Reading nanobody mutations at an acetyltransferase surface

The target is an acetyltransferase from Alteromonadales, and the sequence may cover just one domain of it. The binder is a nanobody, a single antibody domain with three variable loops, CDR1 to CDR3.

Target sequence: MEIRQASLDELLAVLTQIPEMQQLNDVAALQARIGERPYLALVAYRQQQPVACKLGYEWDQHTFYSWLGGVLPEQRKSGLAQRLLEQQQLWARQHGYQTMRVKSMNRYPNMLRLLINNGYQIVDYEHRGSPDNAKIYFAKSL

Starting nanobody: QVQLVESGGGLVQAGGSLRLSCAASGSLTNISQEGWYRQAPGKQRELVAAIYARGKINYADSVKGRFTLSRDNAKNTVYLQMNSLKPEDTAVYYCNVDDWREYWGQGTQVTVSS

Computed backbone of the complex, before any changes:
Amino acid sequence: MEIRQASLDELLAVLTQIPEMQQLNDVAALQARIGERPYLALVAYRQQQPVACKLGYEWDQHTFYSWLGGVLPEQRKSGLAQRLLEQQQLWARQHGYQTMRVKSMNRYPNMLRLLINNGYQIVDYEHRGSPDNAKIYFAKSL
Amino acid sequence: QVQLVESGGGLVQAGGSLRLSCAASGSLTNISQEGWYRQAPGKQRELVAAIYARGKINYADSVKGRFTLSRDNAKNTVYLQMNSLKPEDTAVYYCNVDDWREYWGQGTQVTVSS
Repeated sequence: MEIRQASLDELLAVLTQIPEMQQLNDVAALQARIGERPYLALVAYRQQQPVACKLGYEWDQHTFYSWLGGVLPEQRKSGLAQRLLEQQQLWARQHGYQTMRVKSMNRYPNMLRLLINNGYQIVDYEHRGSPDNAKIYFAKSL
Repeated sequence: QVQLVESGGGLVQAGGSLRLSCAASGSLTNISQEGWYRQAPGKQRELVAAIYARGKINYADSVKGRFTLSRDNAKNTVYLQMNSLKPEDTAVYYCNVDDWREYWGQGTQVTVSS
């Protein structure tokens, strides 16, 4: 099991295999959203096969934003999401960021549990017509 | 509550210029990104230009050198100066601000005739 920095191409190769992430299938779209901002793309490998990923970019000079990520269904329950979260936080702290930010939704309960278990706090809730469509905003001091 | 008020779209001949404006009403306290996206008929929405929290500006390759994004801090307004317009620039242009929450304008039509 190895986690390393990877290209957006490598990260997208994992994302396109995750059913919940099918709407983001274009490297150009990822690059366009990140723009010229510092970013971190992490990919986890098992036997040289990419099985999980996490992508974030600079929100501002003090805050790193965790944008996208996921674990292949067959690799879930192996602690990969936890390890990726820890690596991202370490990288962000080493690069001078003081806060992590994450957005999630009620339809992703495993992500909500992961965030709460790791000391993230809910700092905002955006009602978008239904509980399932609401956005839940998290922050953590590093 | 934040509202984005867009203006400046319209019909112009190829080679012409337009200036889009996006004024934010309300308090924006933690802006990460503000700028413009566009969507042509039958195509996906794409980034045109964005300015980030630390002041860097990113342009799509297709508009680099022709479009200029700028901000007037006194008016809390972002401008997109579009020069040397081409028919392929025809699209609905959307103002976008990413501040804790993400906001979008309603869109303004830009049409460039041959």

The site spans a helix and loop around target R33 to R37, a strand and turn around W59 to Q61, and further strands bearing R101, K103, D124, E126 and Y137. Numbering runs sequentially along each chain, without an antibody scheme. Mutations are always in the binder, and each step is compared with the current lead, initially the starting nanobody. Nothing here is measured: structures and binding effects alike are computational predictions.

1. Q: In CDR3, binder D98 forms a salt bridge with target R33 and rests on target W59, while binder W100 lies against target R101. What do D98W and W100R do? A: Predicted affinity falls sharply, and the model finds no reliable pose. Removing an acid and adding a base probably suits this arginine-bearing patch poorly, though neither mutation is tested alone.

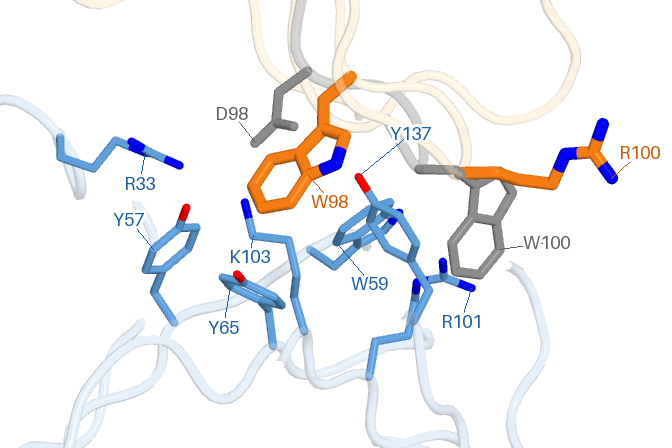
D98W and W100R near target R33, W59 and R101, with old side chains gray, new ones orange and target residues blue. Dashes in these pictures mark polar contacts in a single prediction; only those that persist from model to model count as bonds in the text.

2. Q: Binder R54 in CDR2 pairs with target E58 and touches target Q61, and binder E102 in CDR3 pairs with target R33. How does R54E with E102D fare? A: It is far less likely to bind, by the model, and its placement is uncertain. E102D keeps its charge, whereas R54E would set one acid against another, making it the likelier cause.

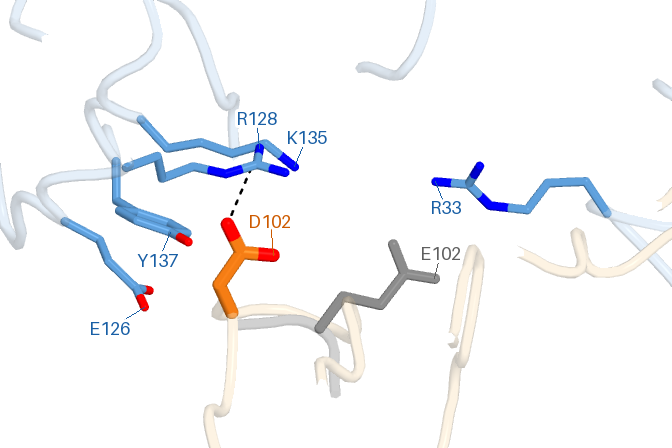
E102D with target R33, K135 and Y137.

3. Q: Binder K56 in CDR2 only grazes target E36, and binder W100 contacts target R101. What follows from K56G and W100F? A: The modelled interaction gets stronger, and this becomes the current lead. G56 makes no lasting contact. F100 nestles against target W59, R101, V102, K103 and Y137, with a backbone hydrogen bond to K103. The smaller ring may seat better, but K56G could contribute too.

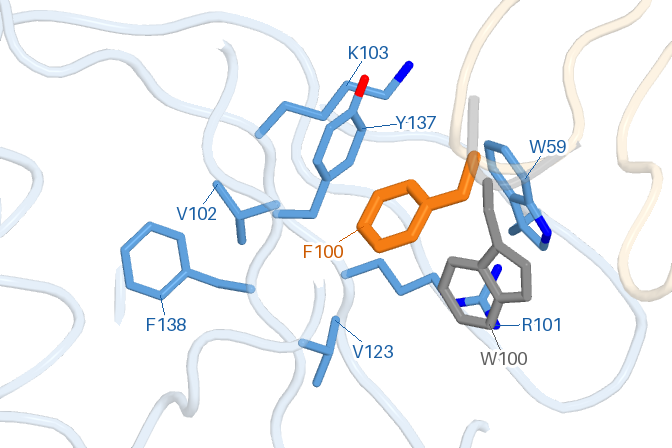
W100F among target W59, R101, V102, K103 and Y137.

4. Q: In CDR1, binder S32 hydrogen-bonds to target R37 and the backbone of target W59, and also leans on W59, which binder D99 in CDR3 just brushes. What about S32H with D99N? A: The pair is expected to hurt badly. H32 still reaches target R37 and W59 but lacks the backbone bond, and N99 stays peripheral. Binder N30 and D98 also lose contacts with target W59, suggesting that the bulkier histidine displaces its neighbours.

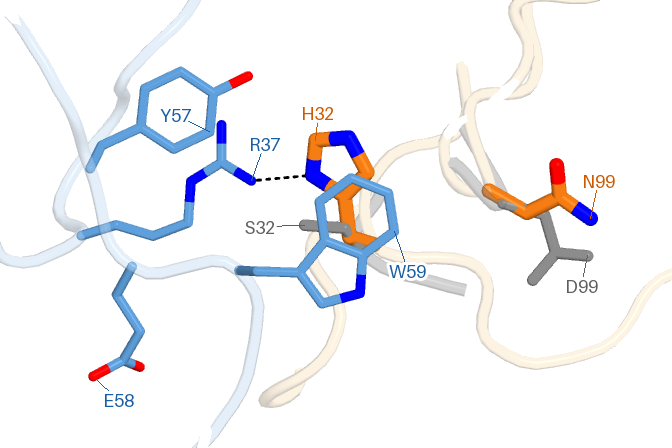
S32H and D99N beside target R37, E58 and W59.

5. Q: Starting from those same serine and aspartate contacts, what happens with S32A and D99N? A: Predicted affinity falls, though less steeply. A32 rests on target W59 without either of serine's hydrogen bonds, and binder N30 loses its backbone bond to W59, while binder F100 gains contact with target Y65. Since both steps share D99N, position 32 appears to tolerate a small side chain better than a ring.

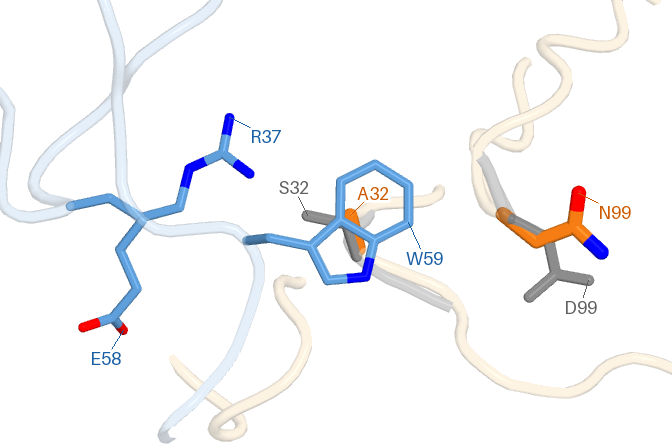
S32A and D99N with target R37, E58 and W59.

6. Q: Binder F100 touches target W59, R101, V102, K103 and Y137. What is the effect of F100D alone? A: The modelled interaction is about the same, and the current lead stays. D100 gives up the ring's contacts but forms a salt bridge with target R101. Charge pairing apparently compensates for the lost packing, so this position has more than one workable chemistry.

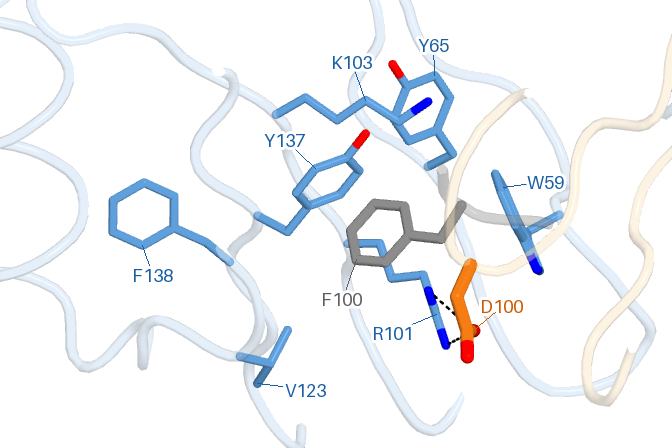
F100D near target W59, R101, K103 and Y137.

7. Q: Binder Y52 in CDR2 lies over target G35 and R37, and binder D99 skims target W59. How do Y52T and D99E turn out? A: The modelled interaction gets much weaker. T52 keeps only the contact with target R37, and E99 remains marginal. Binder D98 gains a salt bridge to target R37 but loses one to target K103, and binder L47 leaves target A32. Threonine may be too short to cover this loop, although D99E could share the blame.

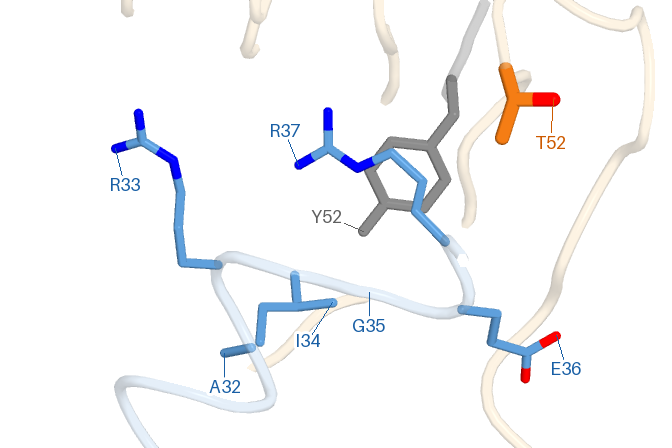
Y52T beside target G35, E36 and R37.

8. Q: Binder S32 bonds to target R37 and W59, and binder R54 pairs with target E58. What comes of S32W and R54L? A: Together they are expected to hurt greatly, and no dependable pose emerges. Tryptophan probably crowds the serine's space, while leucine cannot form a salt bridge. Either could be enough.

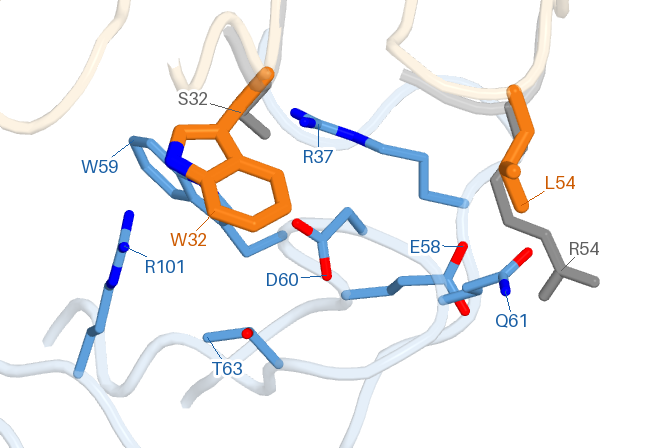
S32W and R54L, laid onto the earlier design's pose, with target R37, E58, W59 and Q61.

9. Q: Binder R101 in CDR3 forms a salt bridge with target D124, bonds to the backbone of target Y125 and lies against target E126 and Y137. Binder D99 is at the edge of target W59. What do D99W and R101H change? A: Predicted affinity drops a long way. H101 hydrogen-bonds to target D124 but loses the salt bridge and backbone bond, and W99 makes only glancing contact. Binder N30, S32 and F100 lose contacts too. Histidine, shorter and mostly neutral, seems a poor substitute here, though its effect is not isolated.

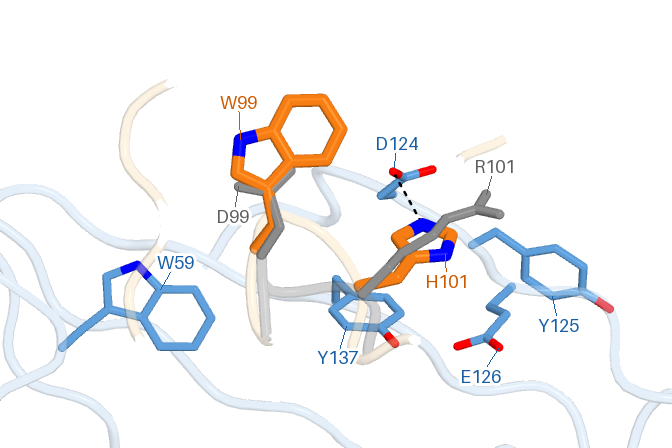
R101H and D99W with target W59, D124, Y125, E126 and Y137.

10. Q: Binder R101 engages target D124, Y125, E126 and Y137. How does R101K compare on its own? A: It is less likely to bind, by the model. K101 keeps the salt bridge to target D124 and touches target Y137, but loses the Y125 bond and E126 contact. Positive charge is apparently only part of the job: arginine's broad, flat tip can reach several partners at once.

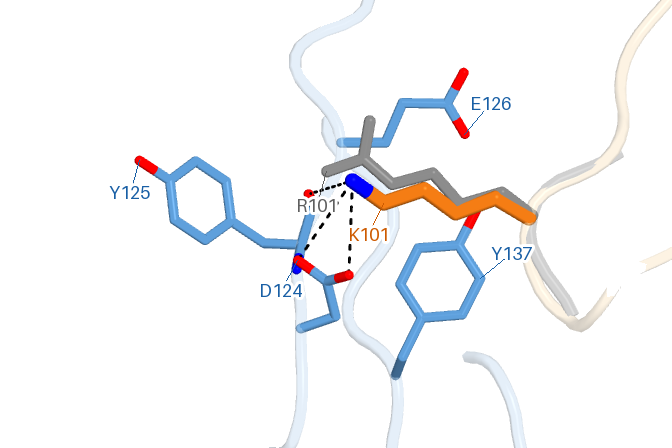
R101K facing target D124, Y125, E126 and Y137.

11. Q: Binder Y52 covers target G35 and R37, and binder R101 pairs with target D124. What results from Y52L and R101I? A: The modelled interaction weakens greatly, with no trustworthy placement. Isoleucine offers the target's acids neither charge nor side-chain hydrogen bonds, and leucine lacks tyrosine's flat face. Both losses plausibly matter.

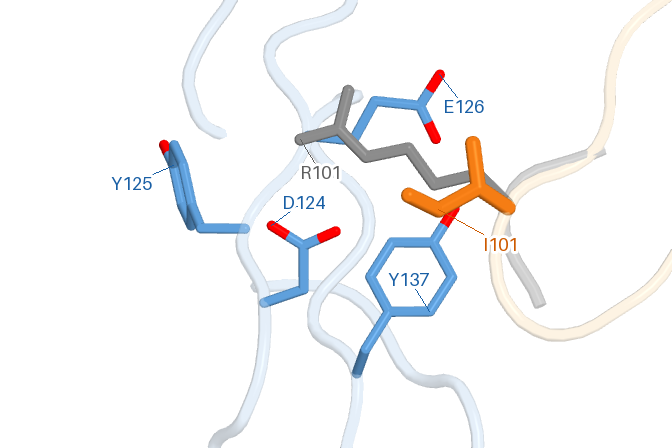
R101I, laid onto the earlier design's pose, with target D124, Y125, E126 and Y137.

12. Q: In the current lead, binder D98 pairs with target R33 and K103, and binder R101 with target D124. What about D98N and R101N? A: The variant is much less likely to bind, by the model, which cannot settle on a pose. Asparagine is polar but uncharged, so all three salt bridges become impossible, a likely reason for the decline.

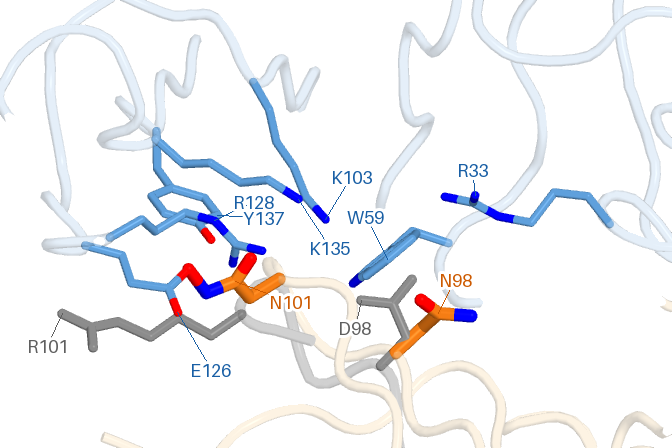
R101N and D98N with target R33, W59, K103, E126 and Y137.

13. Q: Binder S32 sits against target R37 and W59, and binder R101 reaches target D124 and Y125. How do S32Y and R101N fare? A: Predicted affinity falls steeply, and the pose is again uncertain. The pair combines two suspected liabilities, bulk at 32 and loss of arginine at 101, without separating them.

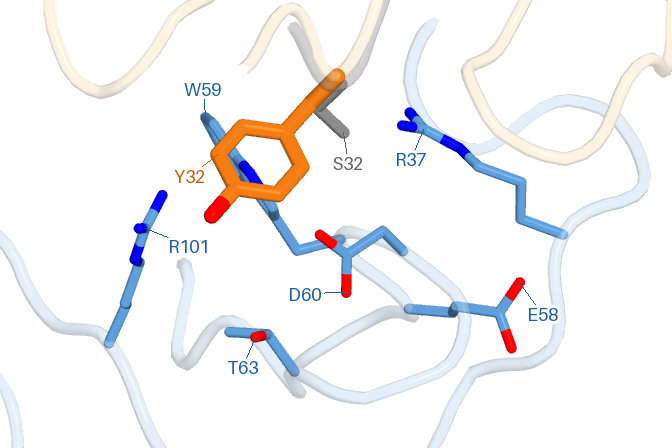
S32Y, laid onto the earlier design's pose, with target R37, E58 and W59.

14. Q: Binder Q33 in CDR1 hydrogen-bonds to target R37. What does Q33F do? A: It is expected to help, and joins K56G and W100F in the current lead. F33 now lies against target R33, while binder N30 gains hydrogen bonds to target W59, D60 and R101. Aromatic rings pack well against arginine, and this one may also settle the loop into a better position.

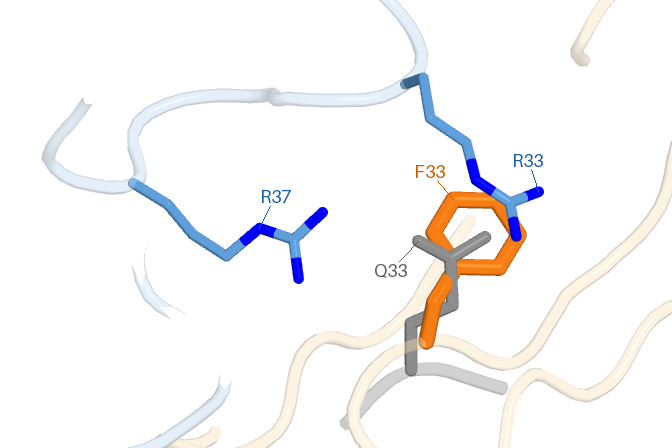
Q33F with target R33 and R37.

15. Q: Binder F33 rests on target R33, and binder A53 in CDR2 on target D60. What follows from F33R and A53S? A: The modelled interaction gets far weaker. S53 keeps its contact and adds a bond to the backbone of target W59, but the new binder arginine sits close to target R33. Framework residue Y37 of the binder also loses its bond to that target arginine. Repulsion between like charges is the likeliest explanation.

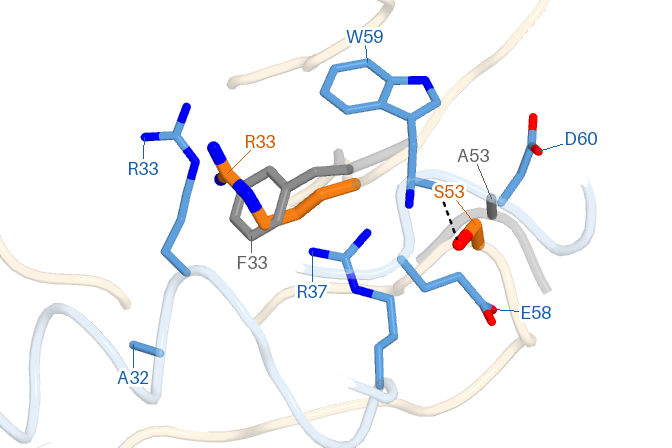
A53S and F33R near target R33, W59 and D60.

16. Q: Binder Y52 now bonds to the backbone of target A32 and covers target I34, G35 and R37, while binder E102 pairs with target R33. What happens with Y52F and E102D? A: Predicted affinity is essentially unchanged, so neither is kept. F52 retains the packing, binder N58 takes over bonding to the target A32 backbone, and D102 keeps the salt bridge. The hydroxyl looks dispensable, and this tolerance of E102D strengthens the suspicion of R54E in step 2.

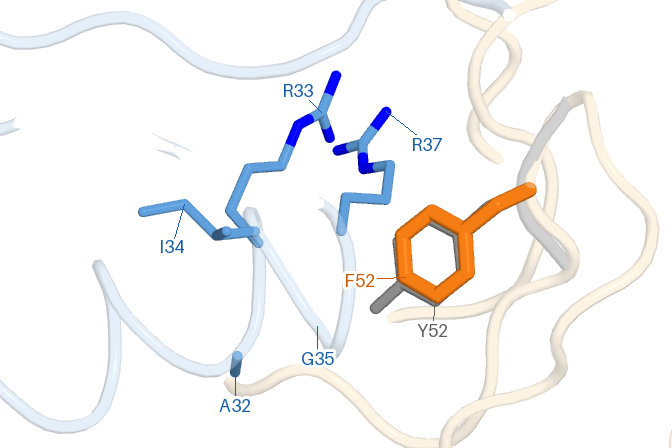
Y52F with target A32, I34, G35 and R37.

17. Q: Binder N30 in CDR1 hydrogen-bonds to target W59, D60 and R101, and binder D98 pairs with target R33 and K103. How do N30L and D98M turn out? A: They are expected to hurt considerably. L30 keeps only its backbone bond to target W59, and M98 merely rests on that residue. Binder Y37 and N96 also lose their bonds to target R33. Greasy side chains probably leave these charged target groups short of partners.

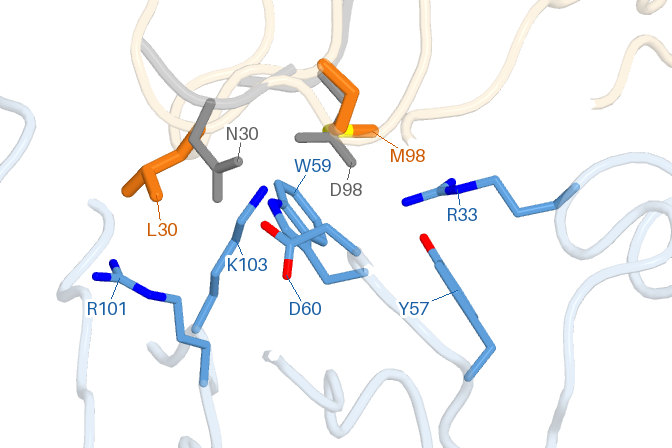
N30L and D98M among target R33, W59, D60, R101 and K103.

18. Q: Binder I31 in CDR1 has no lasting target contact, and binder Y52 engages target A32, I34, G35 and R37. What do I31P and Y52F do? A: Predicted affinity rises, and both enter the current lead. P31 only grazes target W59, and F52 covers target G35 and R37. Binder N58 gains contacts with target A32 and G35, and binder R54 with target D60, but binder N30 and S32 shed some hydrogen bonds. The contacts do not clearly explain the gain. Proline may stiffen CDR1, though it is never tested alone.

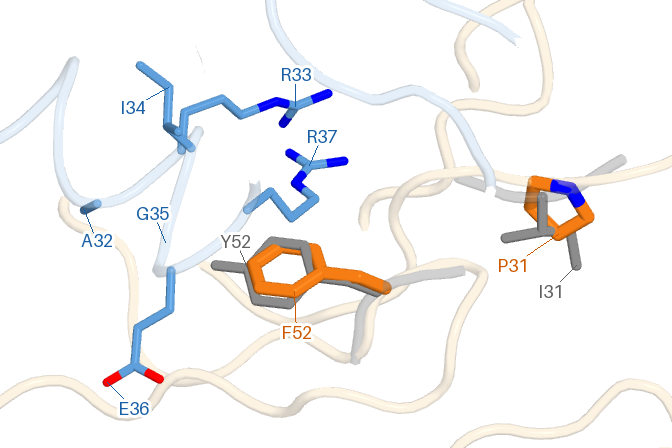
Y52F and I31P with target A32, I34, G35 and R37.

The best design overall carries I31P, Q33F, Y52F, K56G and W100F. The model places it confidently and finds it far more likely to bind than the starting nanobody.

Final nanobody: QVQLVESGGGLVQAGGSLRLSCAASGSLTNPSFEGWYRQAPGKQRELVAAIFARGGINYADSVKGRFTLSRDNAKNTVYLQMNSLKPEDTAVYYCNVDDFREYWGQGTQVTVSS

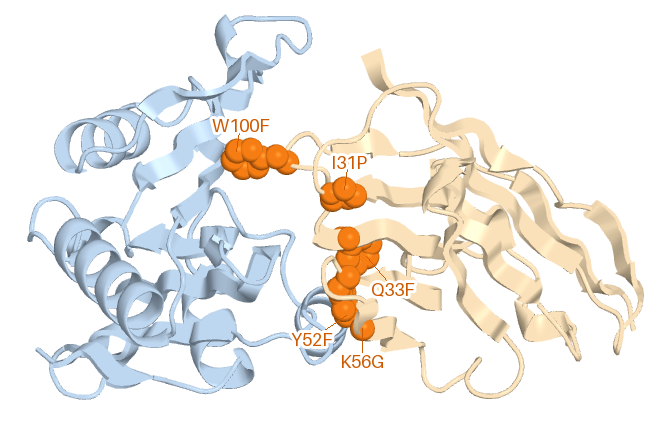
The whole final complex, with the target pale blue, the binder pale orange and side chains that differ from the start as orange spheres.

What does this target want? The predictions favor matching its charges patch by patch. Acids at binder 98 and 102 meet target R33, with D98 also reaching target K103, and either acid appears acceptable at 102. Arginines at binder 54 and 101 meet target E58 and D124, and even lysine falls short at 101. Binder Y37 and N96 add hydrogen bonds to target R33.

Around these pairs, the predictions favor phenylalanine at binder 33 against target R33, an aromatic ring at 52 over target G35 and R37, and phenylalanine or aspartate at 100 near target R101. Beside target W59, they favor small serine at 32 and polar asparagine at 30, with proline at 31 a possible aid.

They argue against bulk at 32, positive charge at 33, and neutralizing or reversing the charges at 54, 98 and 101. Most of those warnings come from paired mutations, so the individual evidence is clearest for keeping arginine at 101 and choosing phenylalanine at 33.